Q: An arginine on a loop of the target, a DUF6972 domain-containing protein, marks a site lined with further arginines and lysines. The binder is an antibody Fv, numbered sequentially along each chain.

The target is: MSLENLARNDQRYIDRHLRGTQQMQRELSRTGSADVFVDEAMLRWVEQKLLQNVIFTGRVRGADQYGYLFNDVIGYRIDLKGSEIPLCYGELKIKDGRYHAIPRTKASY

The starting design is: VH: QVQLKESGPGLVAPSQSLSITCTVSGFSLTSHVVNWIRQPPGKGLEWLGMIVVYGSTTYNSALKSRLSITKDNSKSQVFLKMNSLQTDDTARYYCAREANDDFAREAFDYWGQGTLVTVSA VL: DIQMTQTTSSLSASLGDRVTISCRASHDIDGYLNWYQQKPDGTLKLLIYYANSLDSGVPSRFSGSGSGTDYSLTISNLEQEDVATYFCQQFHTWTHTFGGGTKLEIK

Modelled complex:
């Protein structure tokens, strides 16, 4: 798999997974939860780790997925009451030469 | 296979209430938002409202006083009720789910075939 | 309130043609726009999400483009199965607004 030609996805895909953004709030109000990284530095670190550890987990809506279970908390699932559950699974999605990372509880299909 | 199927009364008299049931299969109402849309004959699509995963609803502001959307997650059913029907409420009524993957989120990725409701004296 | 305008309500073209359907928003919608196909029997299908991303299983002869307030759907190498009405939809706001539709016919 060639990684040289990959670029980060548009900011709006990334912002959904950052605390305090409009995209995060929209998701919370619509689904009752939002999955966010601890901070942007963690997001960037997880991106690099996933690009180095290419464990294919599937293909959804034309995007290739890769995942990795981290030993530490990388993010949180926030609910409508403000309760937070730790997330340790990182997922990378790649489509049309672009990637972004998502913190999750487990692999998606 | 993801499917949505609307079931409604067909013909309704003016001033009466409309009730339509959307029965879904192949996905859970606990993971997907469902929207209602209508289309009068020969006209475009009009969004009516939605019910989000945890049961909160949002409605088209022009119709809000007459609409109610509810669901039963265990029966995989979403219900649309519209009061005080008039002849211009004649339309094909659709339910549609929203995608919940990170790419196509908020797009209506699956639609029912729609059910025609005619409001006539 | 964001209004969506498809100024061409009906379009006639020949098999193999390249067809472009336009959609204009009253306000900048930053690519928060989907395209749907409605077949003559009334069935609806997502074609393109987020202005230019092709949904899985949609033929590559379909493409979307645009930014800001101006968007378009292009069908290259028109086929008989493309006879349908095409709707754009904005989702930049919390509510959804559809364009009026463009009916495509083969002459």
């Amino acid at each position: 798999m060639s990684l040289e030609n990959l670029a980060r996805n548009d900011q709006r895909y990334i912002d959904r997974h950052l605390r305090g953004t409009q995209q995060m709030q929209r998701e919370l109000s619509r689904t009752g939860s939002a999955d966010v990284f601890v901070d942007e530095a963690m997001l960037r670190w997880v991106e690099q780790k996933l690009l180095q550890n290419v464990i294919f987990t599937g293909r959804v809506r034309g995007a290739d997925q890769y995942g990795y279970l981290f030993n530490d908390v990388i993010g949180y699932r926030i609910d409508l009451k403000g309760s937070e559950i730790p997330l340790c699974y990182g997922e990378l999605k790649i489509k049309d030469g672009r990637y972004h990372a998502i913190p999750r509880t487990k692999a998606s299909y | 296979q993801v499917q949505l199927k609307e079931s409604g009364p067909g013909l309704v008299a003016p001033s009466q209430s409309l009730s339509i049931t959307c029965t879904v299969s192949g996905f859970s109402l606990t993971s997907h938002v469902v929207n209602w849309i209508r289309q009068p004959p020969g006209k475009g699509l009009e969004w009516l409202g939605m019910i989000v995963v945890y049961g909160s609803t949002t409605y088209n502001s022009a119709l809000k006083s007459r609409l109610s959307i509810t669901k039963d997650n265990s029966k995989s059913q979403v219900f649309l009720k519209m009061n005080s029907l008039q002849t211009d409420d004649t339309a094909r009524y659709y339910c549609a789910r929203e995608a919940n993957d990170d790419f196509a989120r908020e797009a209506f990725d699956y639609w029912g075939q729609g059910t025609l409701v005619t409001v006539s004296a | 309130d964001i209004q969506m305008t498809q100024t061409t309500s009906s379009l006639s073209a020949s098999l193999g043609d390249r067809v472009t359907i336009s959609c204009r928003a009253s306000h900048d919608i930053d690519g928060y726009l989907n395209w749907y196909q409605q077949k003559p029997d009334g069935t609806l299908k997502l074609l393109i999400y987020y202005a230019n991303s092709l949904d899985s299983g949609v033929p590559s002869r379909f493409s979307g483009s645009g930014s800001g307030t101006d968007y378009s759907l292009t069908i290259s190498n028109l086929e008989q199965e493309d006879v349908a009405t095409y709707f754009c939809q904005q989702f930049h706001t919390w509510t959804h607004t559809f364009g009026g539709g463009t009916k495509l016919e083969i002459k």

How do they meet?

A: That loop residue, target Arg61, forms salt bridges with heavy-chain Asp101 and Asp109 and light-chain Asp55. The antibody's CDR-H3 loop also reaches target Arg16, Arg26 and Arg30, all on helices. These structures, and every change in binding, are computed predictions rather than measurements. Residues without a chain label are the target's, and each candidate is built on the best design so far, the template.

Q: Would leucine in place of heavy-chain Phe103 likely compromise the hold on the target?

A: Unlikely; the predicted hold tightens greatly, and this candidate becomes the template. The CDR-H3 phenylalanine lies against Tyr13, Ala63, Lys93, Lys95 and His100. Leucine keeps Ala63 and Lys93, reaches Arg61 and gains a backbone hydrogen bond with Tyr13, though heavy-chain Asp102 loses touch with Lys93. The smaller, branched side chain may let the loop settle better.

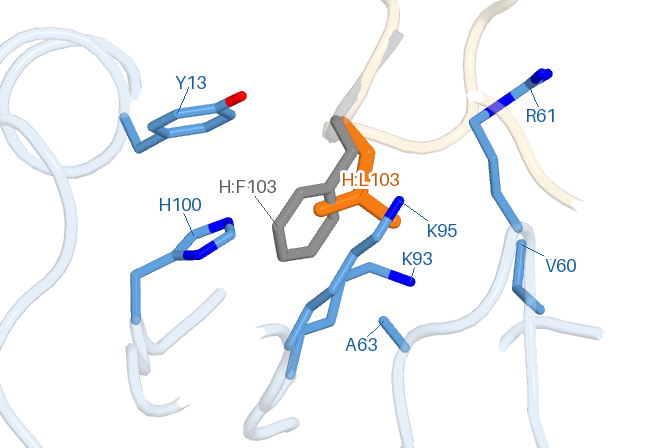
Leucine (orange) in place of heavy-chain Phe103 (gray), with target residues including Tyr13, Arg61, Ala63 and Lys93 in blue. Each close-up shows one of several predicted models, with close polar atoms joined by dashes; the discussion ignores those that don't recur across predictions.

Q: What's the binding outcome of serine in place of heavy-chain Asp102, with leucine in place of light-chain Tyr32?

A: A large predicted reduction, so the template stays. The aspartate pairs with Arg16 and hydrogen-bonds to His17 and His100, while the tyrosine rests on Arg12. The candidate cannot be placed reliably on the target. Losing the aspartate's polar network is a plausible cause, but the mutations cannot be judged separately.

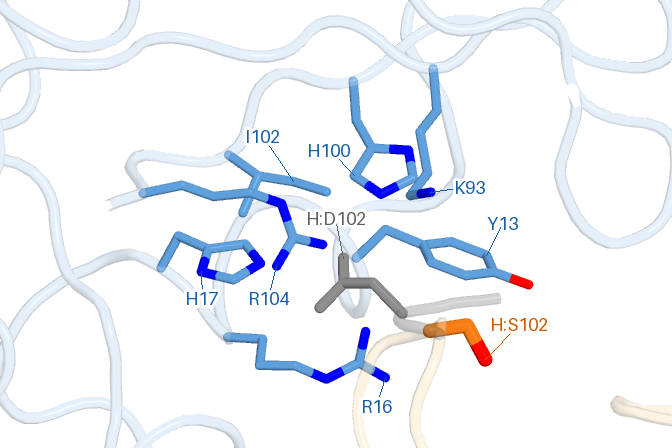
Serine in place of heavy-chain Asp102, overlaid on the template's pose near target Arg16, His17 and His100.

Q: Does asparagine in place of light-chain Ser56 improve or worsen binding?

A: Neither; it looks neutral in the prediction and is not kept. Both small polar side chains lie against Arg61 from CDR-L2, and the amide adds no new contact.

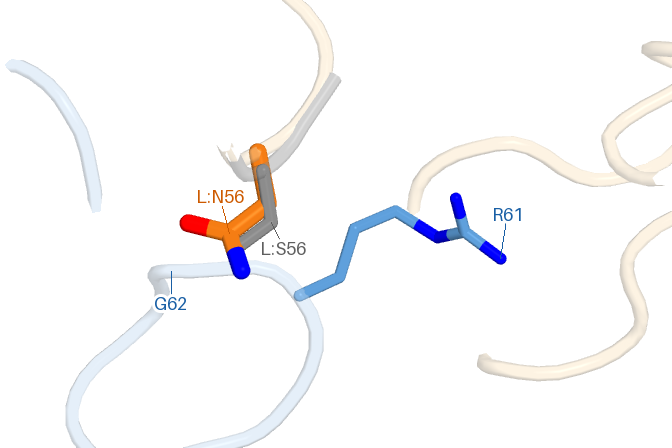
Asparagine in place of light-chain Ser56, beside target Arg61 and Gly62.

Q: Will arginine in place of heavy-chain Glu106, with isoleucine in place of light-chain Phe91, let the binder engage more strongly?

A: No, far less strongly by prediction, and both are dropped. The glutamate forms salt bridges with Arg26 and Arg30, and the CDR-L3 phenylalanine has a backbone hydrogen bond with Arg26. No dependable structure emerges for the candidate. A positive charge between those arginines probably repels them, though the isoleucine may contribute.

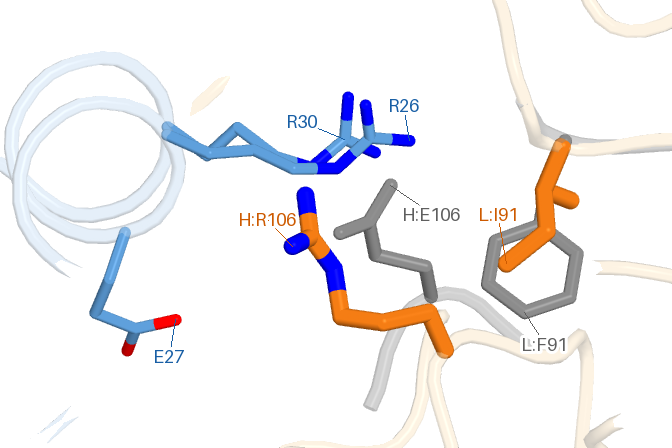
Arginine in place of heavy-chain Glu106 and isoleucine in place of light-chain Phe91, overlaid on the template's pose near target Arg26, Glu27 and Arg30.

Q: With phenylalanine in place of light-chain Tyr32, which way does binding move, if at all?

A: Downward: modelled binding deteriorates, so tyrosine stays. The new CDR-L1 ring still touches Arg12 and adds Gln23, and light-chain Tyr50 gains a backbone hydrogen bond with Arg12. Those gains don't explain the decline; perhaps these polar surroundings suit a hydroxyl.

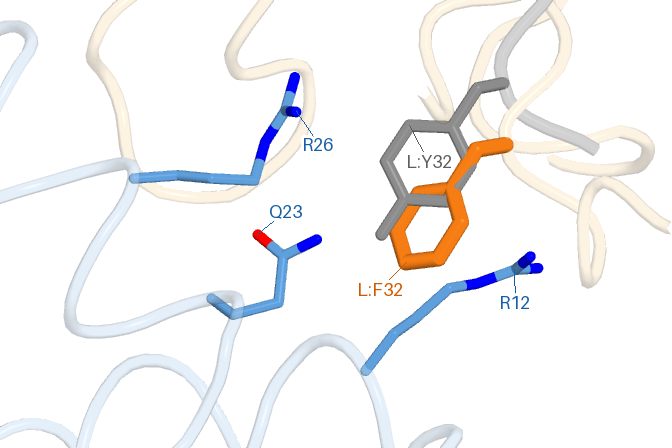
Phenylalanine in place of light-chain Tyr32, with target Arg12, Gln23 and Arg26.

Q: Would histidine in place of light-chain Asp55 compromise the hold?

A: Yes, it is predicted to weaken severely, and the template is unchanged. The CDR-L2 aspartate's salt bridge with Arg61 disappears, and histidine only grazes Lys95. Heavy-chain Leu103 also shifts from Arg61 and Ala63 toward Tyr13 and Lys95, suggesting that the acid helps organize this whole patch.

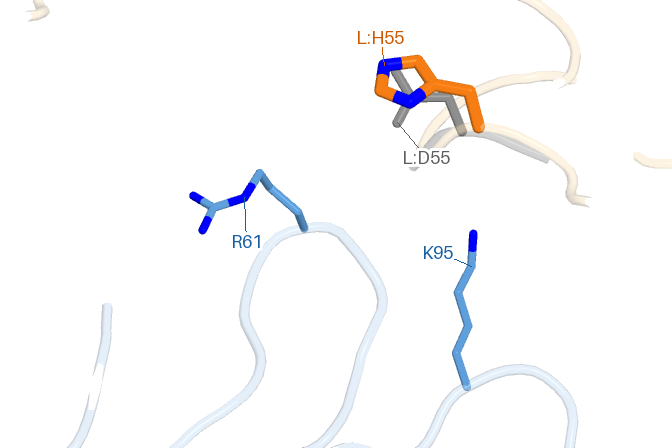
Histidine in place of light-chain Asp55, with target Arg61 and Lys95.

Q: What's the outcome of glutamate in place of light-chain Asp55?

A: No meaningful shift in computed binding, so aspartate remains. Glutamate preserves the salt bridge and also leans against Arg61. Taken with the histidine result, this suggests that charge matters more than length here.

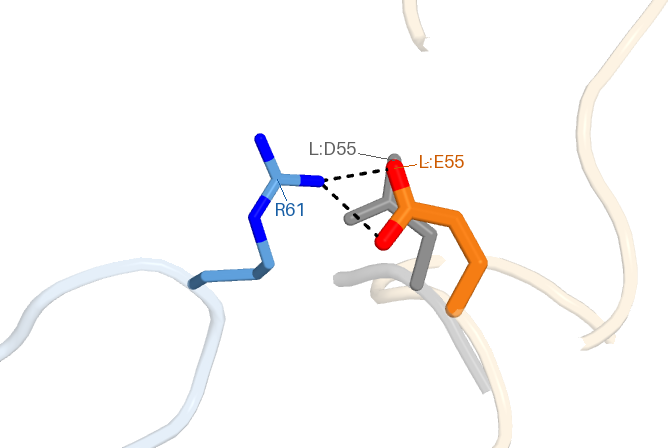
Glutamate in place of light-chain Asp55, beside target Arg61.

Q: Can you tell me whether asparagine in place of heavy-chain Asp102 improves or worsens binding?

A: It worsens predicted binding and is set aside. Asparagine keeps the hydrogen bonds to His17 and His100 and the contact with Ile102, but the salt bridge with Arg16 becomes an ordinary hydrogen bond. With the shape nearly unchanged, the missing charge is the likely cause.

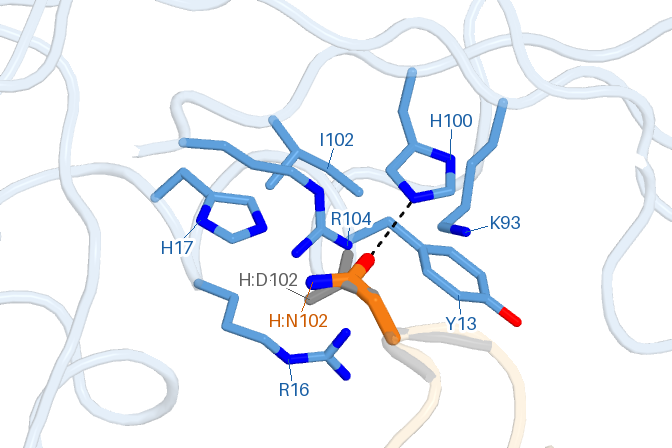
Asparagine in place of heavy-chain Asp102, among target Arg16, His17, His100 and Ile102.

Q: Will glutamate in place of heavy-chain Asp102, with glycine in place of heavy-chain Leu103, make the binder engage more strongly?

A: No, it is expected to engage much less strongly, and neither is kept. The template pair contacts Arg16, His17, Arg61 and their neighbors, while the candidate's placement is too uncertain to describe. Glycine removes a packing side chain and may loosen the loop, and the longer acid may fit poorly; either could be responsible.

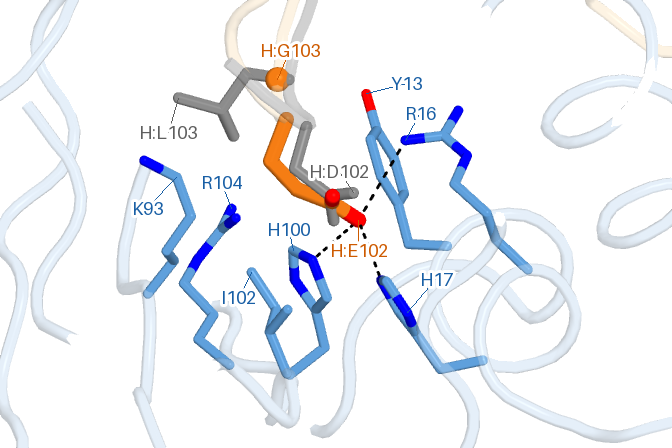
Glutamate and glycine in place of heavy-chain Asp102 and Leu103, with target Tyr13, Arg16, His17 and Lys93.

Q: For glutamate in place of heavy-chain Asp109, what is the direction of any change?

A: Downward: predicted binding declines, and the template stands. Either acid lies against Arg61 and forms a salt bridge with it. Elsewhere some packing is gained, but heavy-chain Val53 loses its backbone hydrogen bond with Arg30 and heavy-chain Leu103 leaves Ala63. Extra length at the base of CDR-H3 may nudge the wider interface out of register.

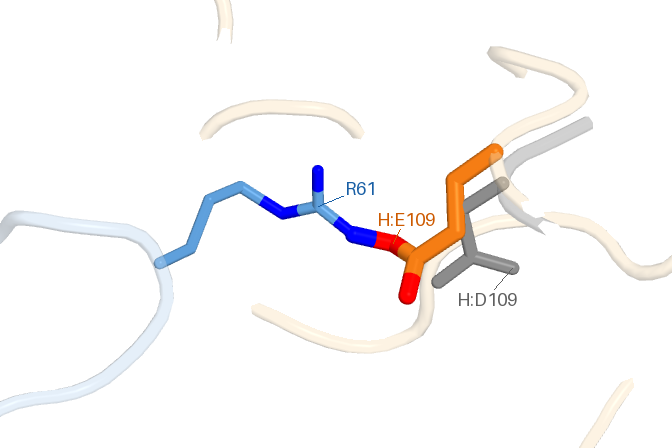
Glutamate in place of heavy-chain Asp109, beside target Arg61.

Q: Is glutamine in place of light-chain His92 likely to compromise the hold?

A: Unlikely; the modelled hold tightens, and the mutation joins the template. Both residues make the same backbone hydrogen bond from CDR-L3 to Arg26, so the contacts leave the gain unexplained.

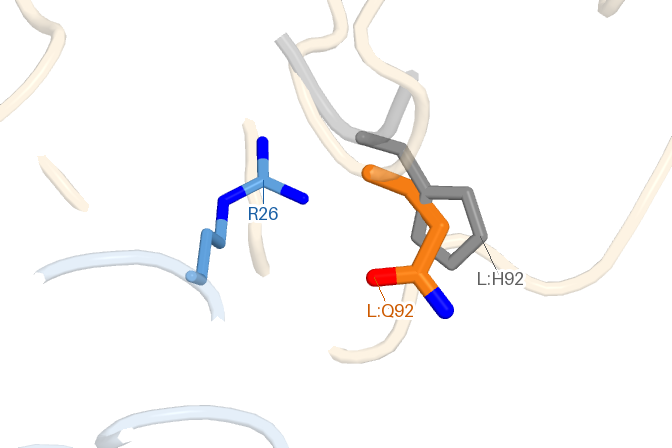
Glutamine in place of light-chain His92, beside target Arg26.

Q: What comes of aspartate in place of heavy-chain Arg105, together with arginine in place of light-chain His96?

A: A predicted improvement, and both carry forward. The old heavy-chain arginine pairs with Glu27 but crowds the positive Arg16. Aspartate forms salt bridges with Arg16 and Arg30, although it sits near the negative Glu27. The light-chain histidine just brushes Arg30, and its replacement brings a positive charge near Arg26.

Among other shifts, heavy-chain Ala99 and Asp101 gain backbone hydrogen bonds with target Arg30 and Lys93 respectively, while heavy-chain Glu106 loses its bridge to Arg30. The charge reversal plausibly suits these arginines, but neither mutation is tested alone, so the credit belongs to the pair.

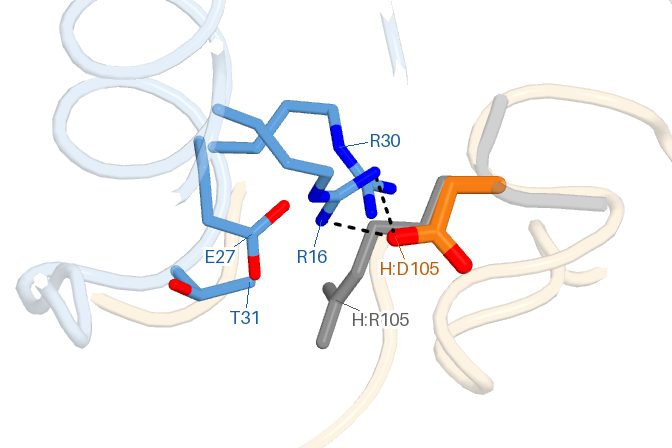
Aspartate in place of heavy-chain Arg105, with target Arg16, Glu27, Arg30 and Thr31.

Q: Does serine in place of light-chain Leu54 improve binding or worsen it?

A: Neither; the prediction is neutral, and leucine stays. This position meets Lys95 through a backbone hydrogen bond, which survives the change of side chain.

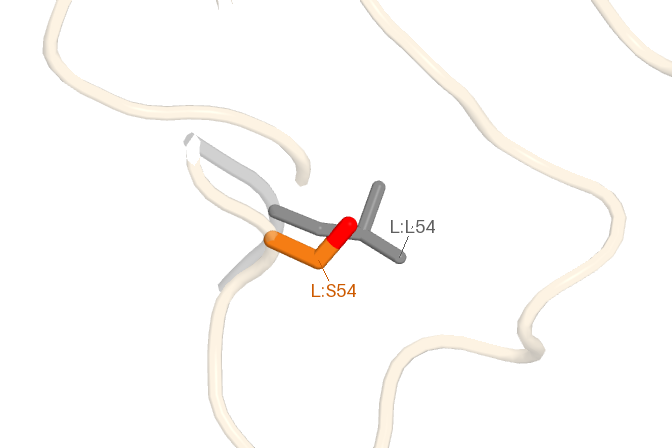
A close-up of serine in place of light-chain Leu54.

Q: Will tyrosine in place of light-chain Phe91 let the binder engage more strongly?

A: No, about as strongly in the model, so it is not adopted. The backbone hydrogen bond with Arg26 persists. Changes in CDR-H3 may cancel out: heavy-chain Asp102 and Leu103 gain contacts, while heavy-chain Asp101 loses some.

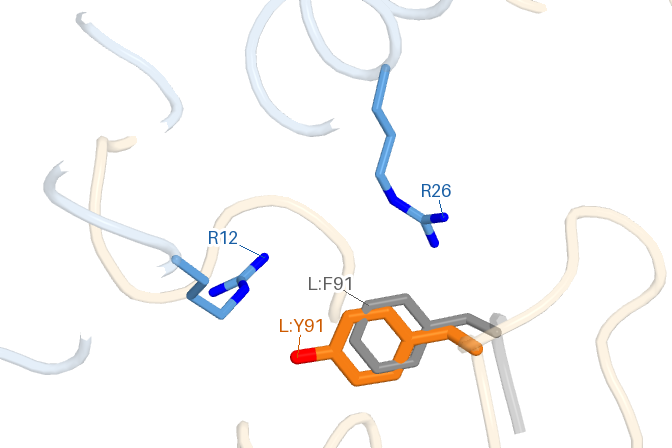
Tyrosine in place of light-chain Phe91, with target Arg12 and Arg26.

Q: Which way, if any, does leucine in place of heavy-chain Arg97 move binding?

A: Downward: computed binding deteriorates, and arginine is retained. It sits near the like-charged Arg61, whereas leucine makes no lasting contact with the target. Yet heavy-chain Asp101 loses touch with Val60, heavy-chain Leu103 with Ala63, and light-chain Tyr49 with Arg61. The arginine may support the shape of CDR-H3 enough to outweigh any repulsion.

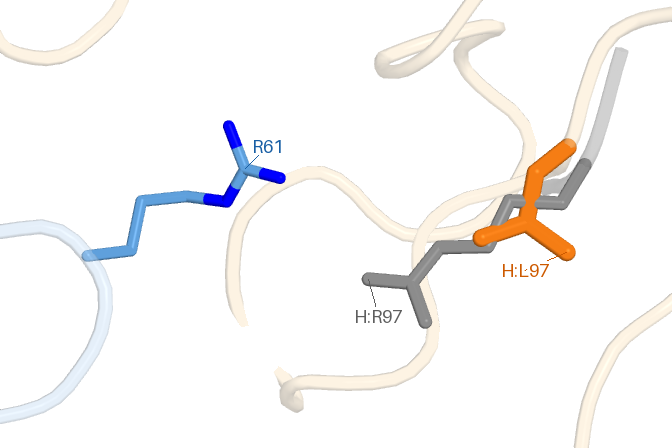
Leucine in place of heavy-chain Arg97, with target Arg61.

Q: Would serine in place of light-chain Tyr32 compromise the hold?

A: Unlikely; the predicted hold stays about the same, and the template keeps tyrosine. By now that ring only skims Gln23 and Arg26. Serine hydrogen-bonds to Arg12, while heavy-chain Asp101 slips off Val60. Since phenylalanine fares worse, a hydroxyl may matter more than a ring, though the two comparisons use different templates.

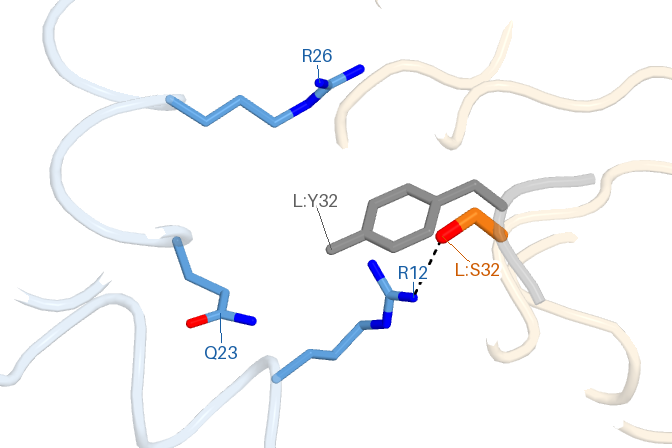
Serine in place of light-chain Tyr32, with target Arg12, Gln23 and Arg26.

Q: What's the binding outcome of serine in place of heavy-chain Asp101?

A: A predicted reduction, so aspartate stays. Serine keeps the backbone hydrogen bond with Lys93 but gives up the salt bridge to Arg61 and the packing against Val60 and Arg61. Heavy-chain Leu103 and Ala104 also come away from Arg61, suggesting that the acid holds this stretch against it.

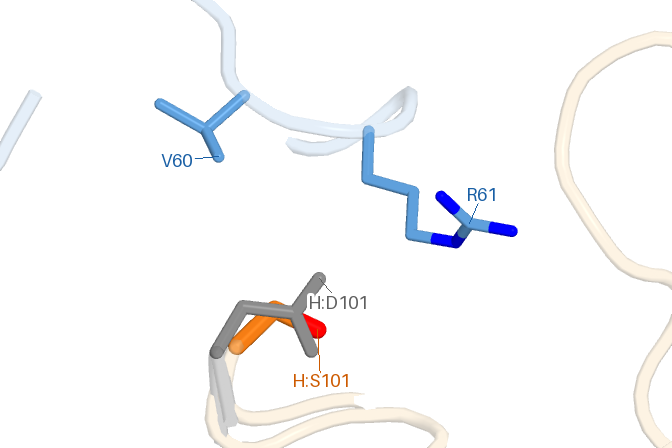
Serine in place of heavy-chain Asp101, with target Val60 and Arg61.

Q: Which design comes out best overall?

A: The one with heavy-chain Leu103 and Asp105 and light-chain Gln92 and Arg96. It is predicted to bind far better than the start, with a confidently modelled interface.

Its sequence is: VH: QVQLKESGPGLVAPSQSLSITCTVSGFSLTSHVVNWIRQPPGKGLEWLGMIVVYGSTTYNSALKSRLSITKDNSKSQVFLKMNSLQTDDTARYYCAREANDDLADEAFDYWGQGTLVTVSA VL: DIQMTQTTSSLSASLGDRVTISCRASHDIDGYLNWYQQKPDGTLKLLIYYANSLDSGVPSRFSGSGSGTDYSLTISNLEQEDVATYFCQQFQTWTRTFGGGTKLEIK

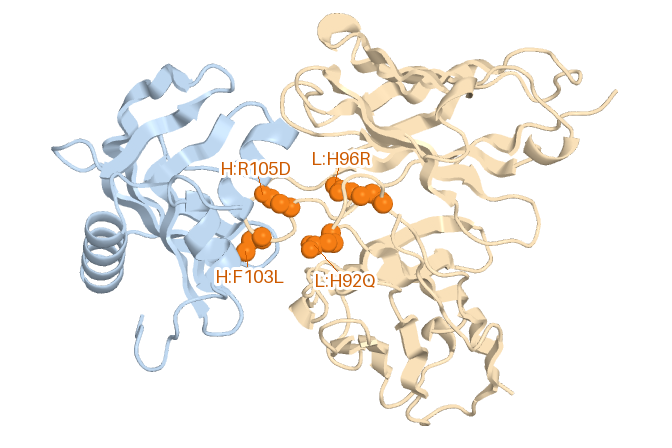
The whole final complex, with the target pale blue, the binder pale orange and the side chains that differ from the start as orange spheres.

Q: What does this target want from a binder?

A: The predictions favor acids facing its arginines. Around Arg61, that means aspartate at heavy-chain 101 and 109, and either acid at light-chain 55. Along the helices, heavy-chain Asp102 meets Arg16 and His17, heavy-chain Glu106 meets Arg26, and heavy-chain Glu98, never varied, meets Arg30. Heavy-chain Asp105 is favored in combination with light-chain Arg96. The predictions also prefer leucine over phenylalanine at heavy-chain 103, glutamine at light-chain 92, and probably a hydroxyl at light-chain 32.

They disfavor neutralizing the acids at heavy-chain 101 and 102 or light-chain 55, and probably reversing the charge at heavy-chain 106. Charge alone is an incomplete guide, though: lengthening heavy-chain Asp109 keeps its salt bridge, replacing heavy-chain Arg97 with leucine removes an apparent repulsion, and both weaken predicted binding.